What a WYL domain asks of a small helical binder

The target is a WYL domain-containing protein from Erysipelotrichales, and the sequence used here may be only one domain of it.

Target sequence: MQDIRKLDTSADALRNSFDPYAYSKTKMYMYSGEPVAVFLRCHKMILNDVIDQFGQEIILQETKDSDYFIARIYSTETGIMYYAMQYALYCEILEPSELRERVRNNLRKALSVYEKDKA

Starting binder sequence: DEYKRRILEAFIRFTRSKARLLRQVLDNGTFRGNPVITEEARRLLARAEEILRAYAAGELEVVPN

A model of the two together, with the target as the first chain:
Amino acid sequence: MQDIRKLDTSADALRNSFDPYAYSKTKMYMYSGEPVAVFLRCHKMILNDVIDQFGQEIILQETKDSDYFIARIYSTETGIMYYAMQYALYCEILEPSELRERVRNNLRKALSVYEKDKA
Amino acid sequence: DEYKRRILEAFIRFTRSKARLLRQVLDNGTFRGNPVITEEARRLLARAEEILRAYAAGELEVVPN
């Protein structure tokens, strides 16, 4: 993977976590299926990540809870599912309810992997 | 080389679009009731604009991992 940085001798090198190759691969997954509109409830700390992941066509909205915002995005179901699982502590699918339920079920299964007394 | 130029150009196109979104969010007052998110959007916009200035000055390079 490759980084972009500023050439000058400044201690403030423009180190950027953006990865054009990973971004392109994510976009390919997003286009492999039928795009759907998704509403995400996102913790404020992932604002930059949401913008970087879903691009510049997203619509951002405030919520009553100042720690969170809403993002309306268009993406494939596969892309949203991966993102929501990766950021499960900071991101909640509100709609479509079918995708919300799929994430909920996957999180339940993931939790069960870590529970010792399952039988 | 041409591969590195393509990567840099893609990054700059992305950065310009990101700056445009952030300007719209701030100009429209999307988070007017939320000063924390508004300030984060300002910080992100300032960073994007710094990157674009460095590009215009020929001061960015692609670094191998």

Nothing here was measured in a lab: the structures come from a prediction model, and each change is judged by how that model rates the interface.

The first design makes one change, A41G, in the binder's second helix. A41 sits at the edge of the interface, where its small side chain only just reaches the target's L47. With A41G, the predicted hold of the binder on the target loosens dramatically, and the template stays as it was. The model no longer settles on a reliable placement for the binder, so there are no new contacts to read. The lost contact is too small to explain such a drop. A likelier reason is that glycine makes a helix more flexible, and this helix carries much of the interface.

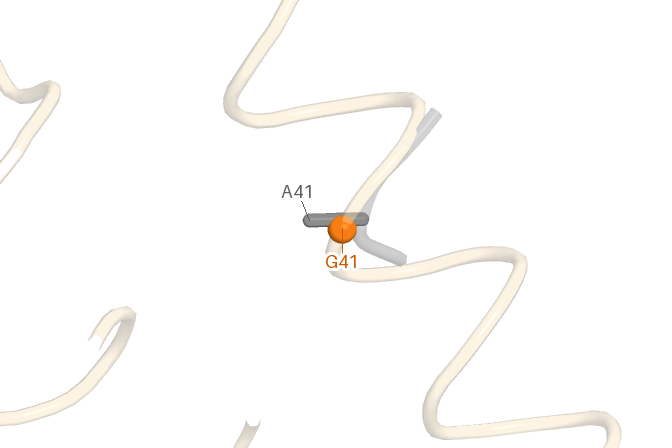
Close-up of A41G, with the old side chain in gray and the new one in orange; no target residue, which would be blue, is close enough to be drawn. Here and below, any dashes link polar atoms that lie close in one sampled model; a bond that most other predictions lack is treated as absent in the text.

The next design pairs L44H with E61D. L44, in helix 2, lies against the target's L47 and N48. E61, in the binder's C-terminal tail, pairs backbone to backbone with the target's R5 and also rests on L7. The L44H/E61D variant's predicted binding to the target falls far short of the running best, so neither change is kept. Again the model finds no dependable pose. Histidine is more polar than leucine and a poorer partner for the target's L47, which may be part of the trouble, but the two changes were not tested apart.

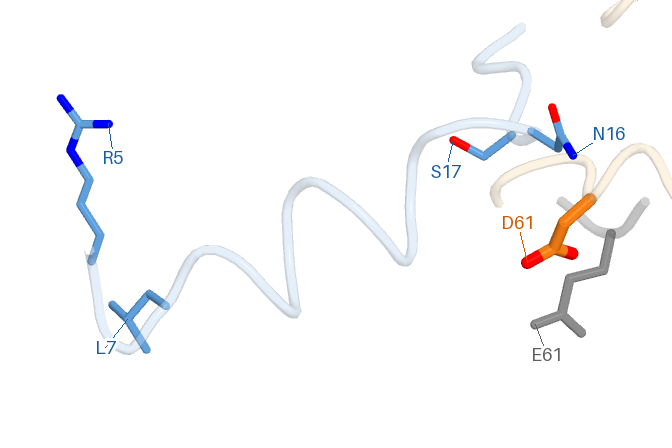
Close-up of E61D, with the target's R5, L7, N16 and S17.

Y3F removes a single hydroxyl group near the start of helix 1. In the template, Y3 makes only slight contact with the target's Q2. It would seem that Y3F leaves predicted affinity for the target about where it was, and the template is unchanged. F3 now grazes the target's S24 instead. Trading one marginal contact for another plausibly matters little.

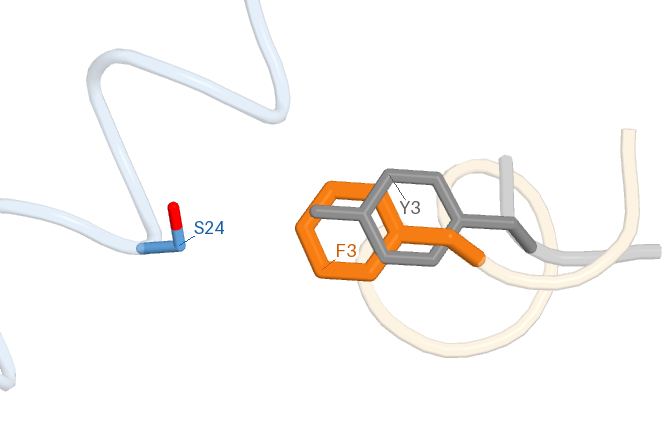
Close-up of Y3F, with the target's S24 and the old binder laid onto the new pose.

G33Y puts a large aromatic side chain in the loop between the binder's two helices. G33 has no side chain to offer, but its backbone hydrogen-bonds to the target's E62. In the G33Y variant, the binder's predicted hold on the target is essentially unchanged, and G33 stays in the template. The hydrogen bond is gone, and Y33 makes only light contact with E62. Farther away, the binder's L60 also loses its contact with the target's I4. Bulk alone, it seems, does not improve on the small residue here.

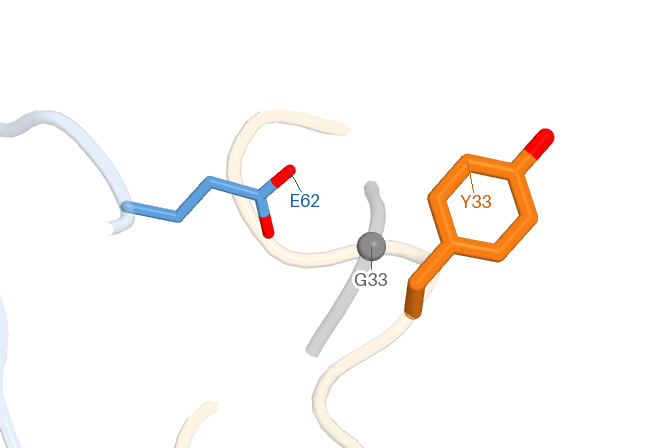
Close-up of G33Y, with the target's E62.

Three changes come together in F14H/V25A/P64E. F14, in helix 1, lies against the target's D52. V25, farther along the same helix, lightly touches L60, and P64, in the tail, brushes M1 and Q2. According to the prediction, the F14H/V25A/P64E variant binds the target far worse than the running best, and the template stands. No trustworthy pose remains. V25A trims a greasy side chain and F14H swaps one for a more polar ring, so lost hydrophobic contact is a reasonable suspicion, though the blame cannot be divided among the three.

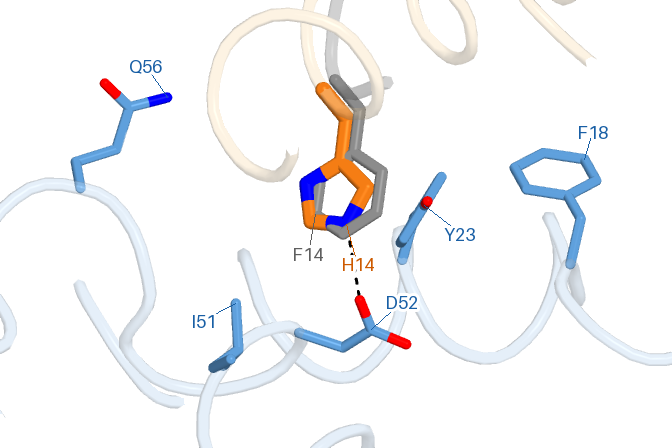
Close-up of F14H, with the target's F18, Y23, I51, D52 and Q56.

G33S returns to the loop, this time with a small polar side chain. The starting point is the same: G33 uses its backbone to hydrogen-bond with the target's E62. What G33S produces, where the target is concerned, is tighter predicted binding, and S33 joins the template. The backbone hydrogen bond survives, and a second hydrogen bond to E62 appears. Nearby, the binder's T30 now rests on the target's L60. Serine's hydroxyl is a natural match for a charged, hydrogen-bonding residue like E62, and it is small enough to leave the original bond in place.

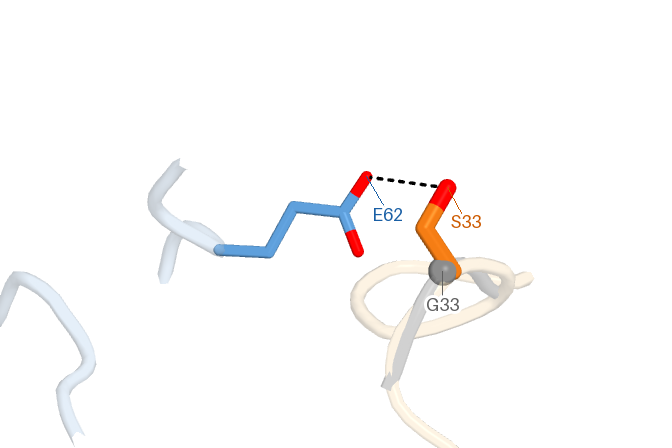
Close-up of G33S, with the target's E62 and the old binder laid onto the new pose.

L21M/V25N/S33G combines two changes in helix 1 with a return to glycine in the loop. L21 nestles against the target's I51 and I58, V25 lightly touches L60, and S33 holds its two hydrogen bonds to E62. With L21M/V25N/S33G, the predicted hold of the binder on the target loosens severely, and the template keeps all three original residues. The model offers no credible pose. The polar asparagine is a poor neighbor for the hydrophobic L60, which may contribute, but the trial cannot separate it from the other two changes.

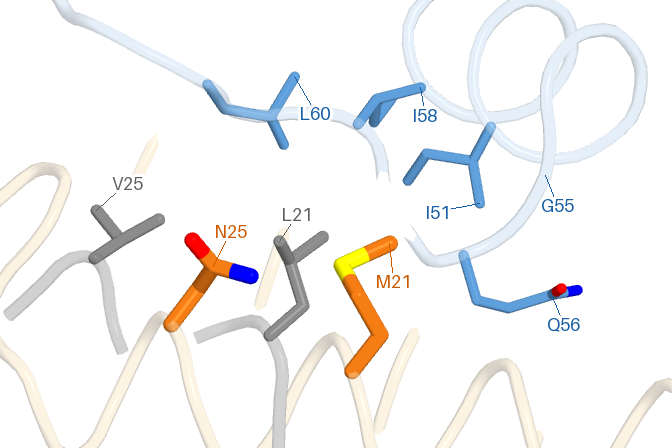
Close-up of L21M and V25N, with the target's I51, G55, Q56, I58 and L60.

S17P places a proline within helix 1, where S17 sits against the target's Q56. The S17P variant's predicted binding to the target roughly parallels the running best, so S17 stays. P17 keeps the contact with Q56. Around it, the binder's L22 gains a contact with I51 while F14 loses its contact with D52. Proline often disturbs helices, but here the local contact survives, which fits the small overall effect.

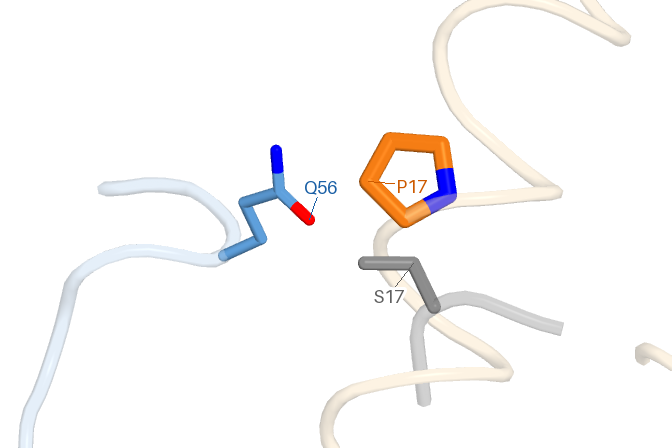
Close-up of S17P, with the target's Q56.

R47G strips a long, charged side chain from helix 2. In the current template, R47 has no lasting contact with the target. It would seem that R47G leaves predicted affinity for the target much as it was, and the template does not change. G47 has no steady contact either. With no interaction at stake, a near-neutral result is easy to accept, even though glycine can loosen a helix.

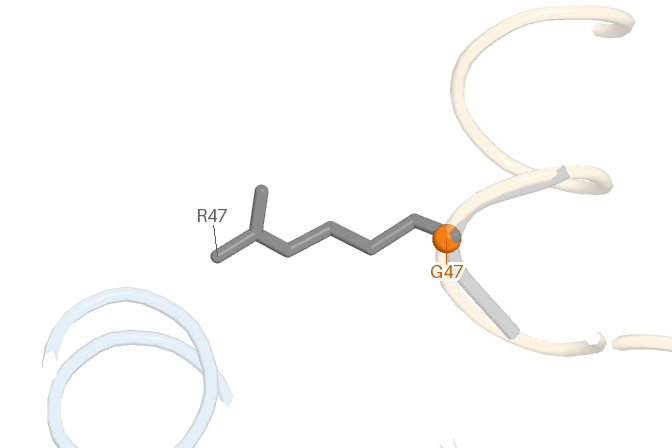
Close-up of R47G, with the old binder laid onto the new pose; no target residue is close enough to be drawn.

A10L/N34D/I37Y touches three separate places. A10, in helix 1, rests on the target's Y23. N34, in the loop, uses its side chain to hydrogen-bond with the backbone of S66. I37, in helix 2, sits against K44 and F69. In the A10L/N34D/I37Y variant, the binder's predicted hold on the target is far weaker, and none of the changes is carried forward. The pose is no longer reliable. Larger side chains at positions 10 and 37 may crowd the interface, but that is only one possibility among three untested parts.

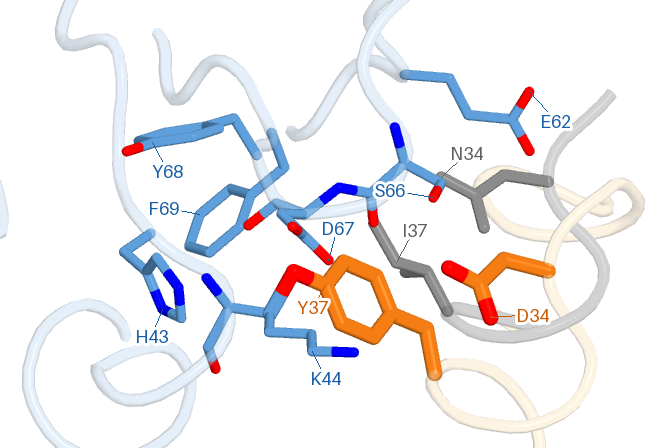
Close-up of I37Y and N34D, with the target's H43, K44, E62, S66, D67, Y68 and F69.

F14L/E40I replaces an aromatic residue in helix 1 and a charged one in helix 2. F14 touches the target's D52, while E40 lies against L47. According to the prediction, the F14L/E40I variant binds the target better than the running best, and both changes enter the template. L14 now makes light contact with Y23, I40 rests on K44, and the binder's L22 gains a contact with I51. A hydrophobic residue at position 40 may suit the nearby L47 and the carbon chain of K44 better than a charged one, though the pair was tested together.

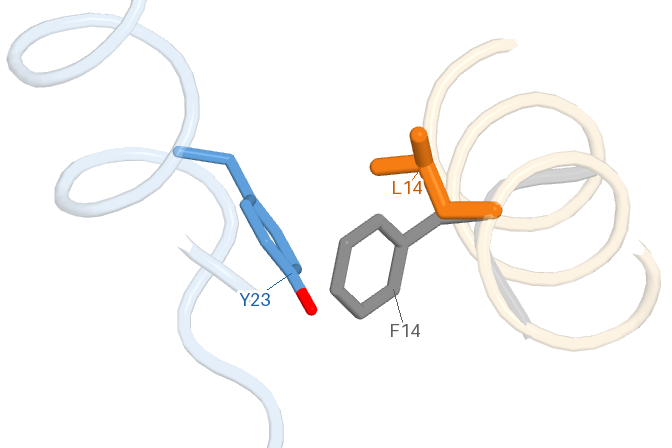
Close-up of F14L, with the target's Y23 and the old binder laid onto the new pose.

L22G/E50F/V62I spreads three changes over both helices and the tail. L22 sits against the target's I51, E50 just reaches S10, and V62 lightly touches I4. What L22G/E50F/V62I produces, where the target is concerned, is much weaker predicted binding, and the template is kept. No convincing pose is left. L22G both removes a hydrophobic side chain and puts a flexible residue in a helix, so it is a fair suspect, but not a proven one.

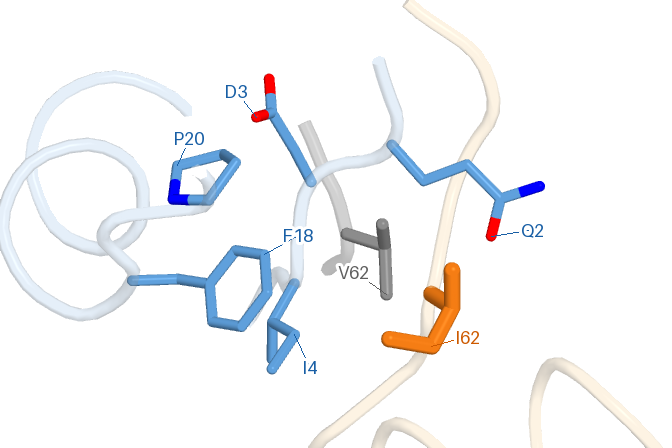
Close-up of V62I, with the target's Q2, D3, I4, F18 and P20.

A10R/L21F/I40M changes helix 1 twice and helix 2 once. At this stage A10 has no steady contact with the target, L21 lies against I51 and I58, and I40 rests on K44. With A10R/L21F/I40M, the predicted hold of the binder on the target tightens, and all three changes join the template. F21 now reaches I51, Q56, I58 and L60, and M40 touches both K44 and L47. R10, by contrast, sits near the like-charged K27, and the binder's I7 and L22 lose their contacts with F18 and I51. The broader hydrophobic reach of F21 and M40 is the likeliest source of the gain, though the trial does not isolate it.

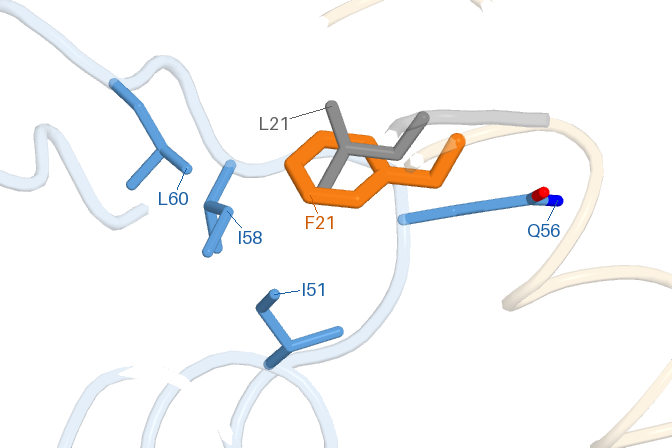
Close-up of L21F, with the target's I51, Q56, I58 and L60.

Q24R/V36E adds charge to both helices. Q24 has no steady contact with the target, and V36 rests on K44. The Q24R/V36E variant's predicted binding to the target is about level with the running best, so the template remains. The contacts look richer: R24's side chain hydrogen-bonds to the backbone of Q56, and E36 forms a salt bridge with K44 while still lying against it. Perhaps the cost of stripping water from charged groups offsets what they gain.

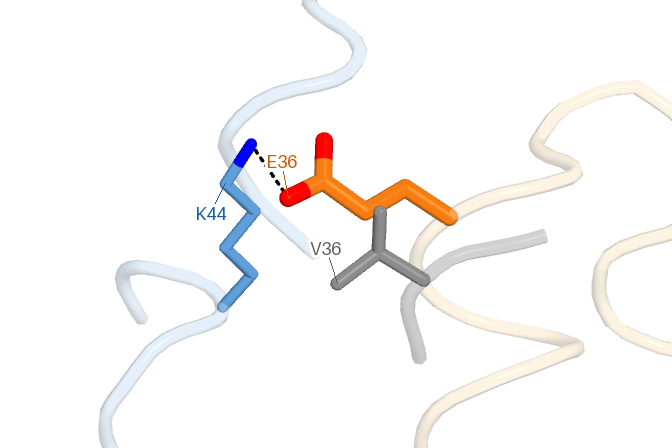
Close-up of V36E, with the target's K44.

R6K/R32S makes two modest swaps. R6, in helix 1, has no steady contact with the target, and R32, in the loop, only brushes E62. It would seem that R6K/R32S leaves predicted affinity for the target nearly where it was, and both arginines stay. K6 still finds no partner, and S32 still just brushes E62. Elsewhere, the binder's E59 forms a salt bridge with the target's K6. Neither swapped residue had much contact to lose, which fits the flat result.

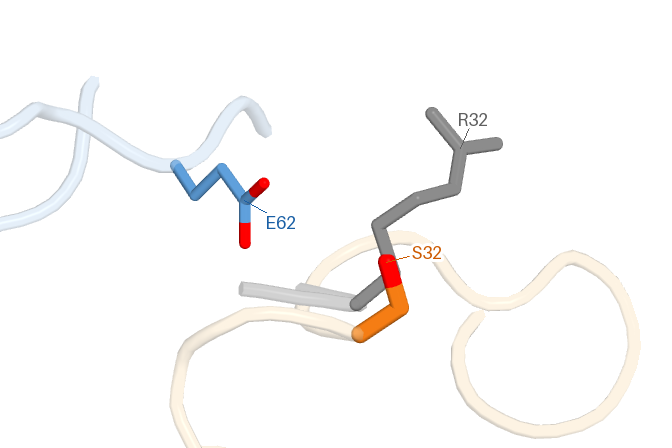
Close-up of R32S, with the target's E62.

L14F/E59L brings phenylalanine back to position 14 and removes a charge from the tail. L14 rests on the target's Y23, and E59 lightly touches L7. In the L14F/E59L variant, the binder's predicted hold on the target is about the same, and the template stands. F14 leaves Y23 and lies against D52, while L59 has no steady contact. Both residues at position 14 find a neighbor, which may be why little changes.

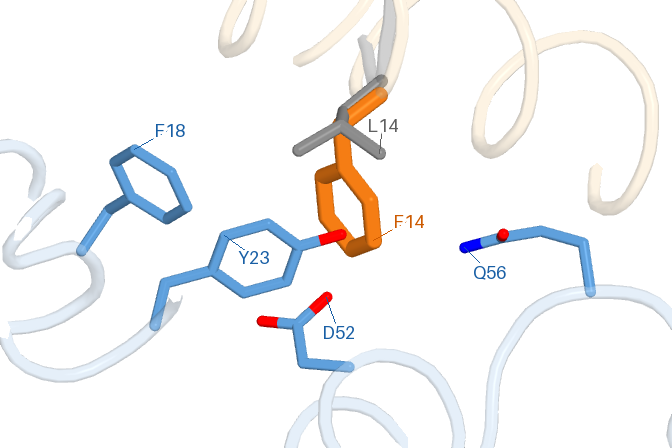
Close-up of L14F from the L14F/E59L design, with the target's F18, Y23, D52 and Q56.

L14F is then tried alone, again giving up the template's contact between L14 and Y23. According to the prediction, the L14F variant binds the target about as well as the running best, so L14 stays. F14 once more rests on D52. In this background, either hydrophobic side chain seems to serve, each with its own neighbor.

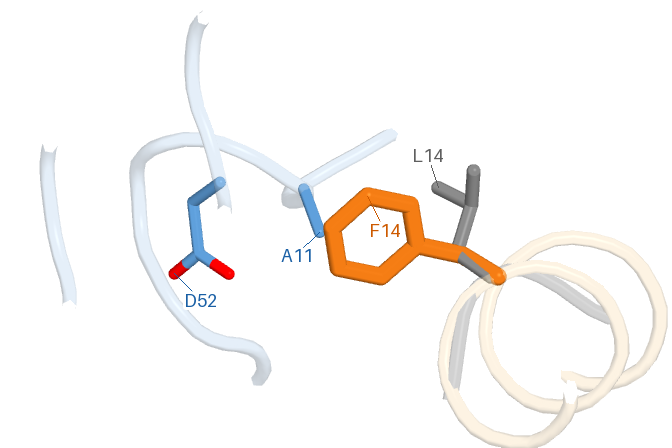
Close-up of L14F on its own, with the target's A11 and D52 and the old binder laid onto the new pose.

The overall best is therefore the design from A10R/L21F/I40M, which also carries G33S and F14L from earlier. Its interface is predicted with confidence and rated far better than the starting one.

Final binder sequence: DEYKRRILERFIRLTRSKARFLRQVLDNGTFRSNPVITEMARRLLARAEEILRAYAAGELEVVPN

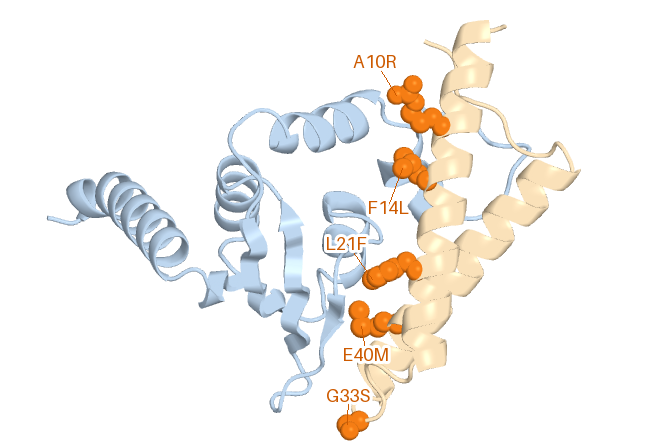
The whole final complex, with the target in pale blue, the binder in pale orange, and the side chains that differ from the start as orange spheres.

What does this target want from a binder? The predictions favor a hydrophobic face on helix 1, where F21 covers I51, I58 and L60, with K18 beside it forming a salt bridge with D52 and a hydrogen bond to N48. Position 14 accepts leucine or phenylalanine. On helix 2, position 40 appears to favor an uncharged, flexible side chain such as methionine that can lie along K44 and L47, while I37 and L44 supply further hydrophobic contact. Position 36 tolerates either valine or glutamate.

The clearest single lesson is in the loop. At position 33, a small side chain that can hydrogen-bond with E62 is predicted to do better than either glycine or bulky tyrosine. Next to it, N34 reaches the backbone of S66 and is worth keeping.

As for what to avoid, glycine at position 41 is the one harmful change seen on its own. Polar replacements at positions 25 and 44, and glycine at 22, appear only in combinations that failed, so they deserve caution rather than a verdict. Extra charged contacts at the rim are no sure gain either: several appeared without improving the predicted binding.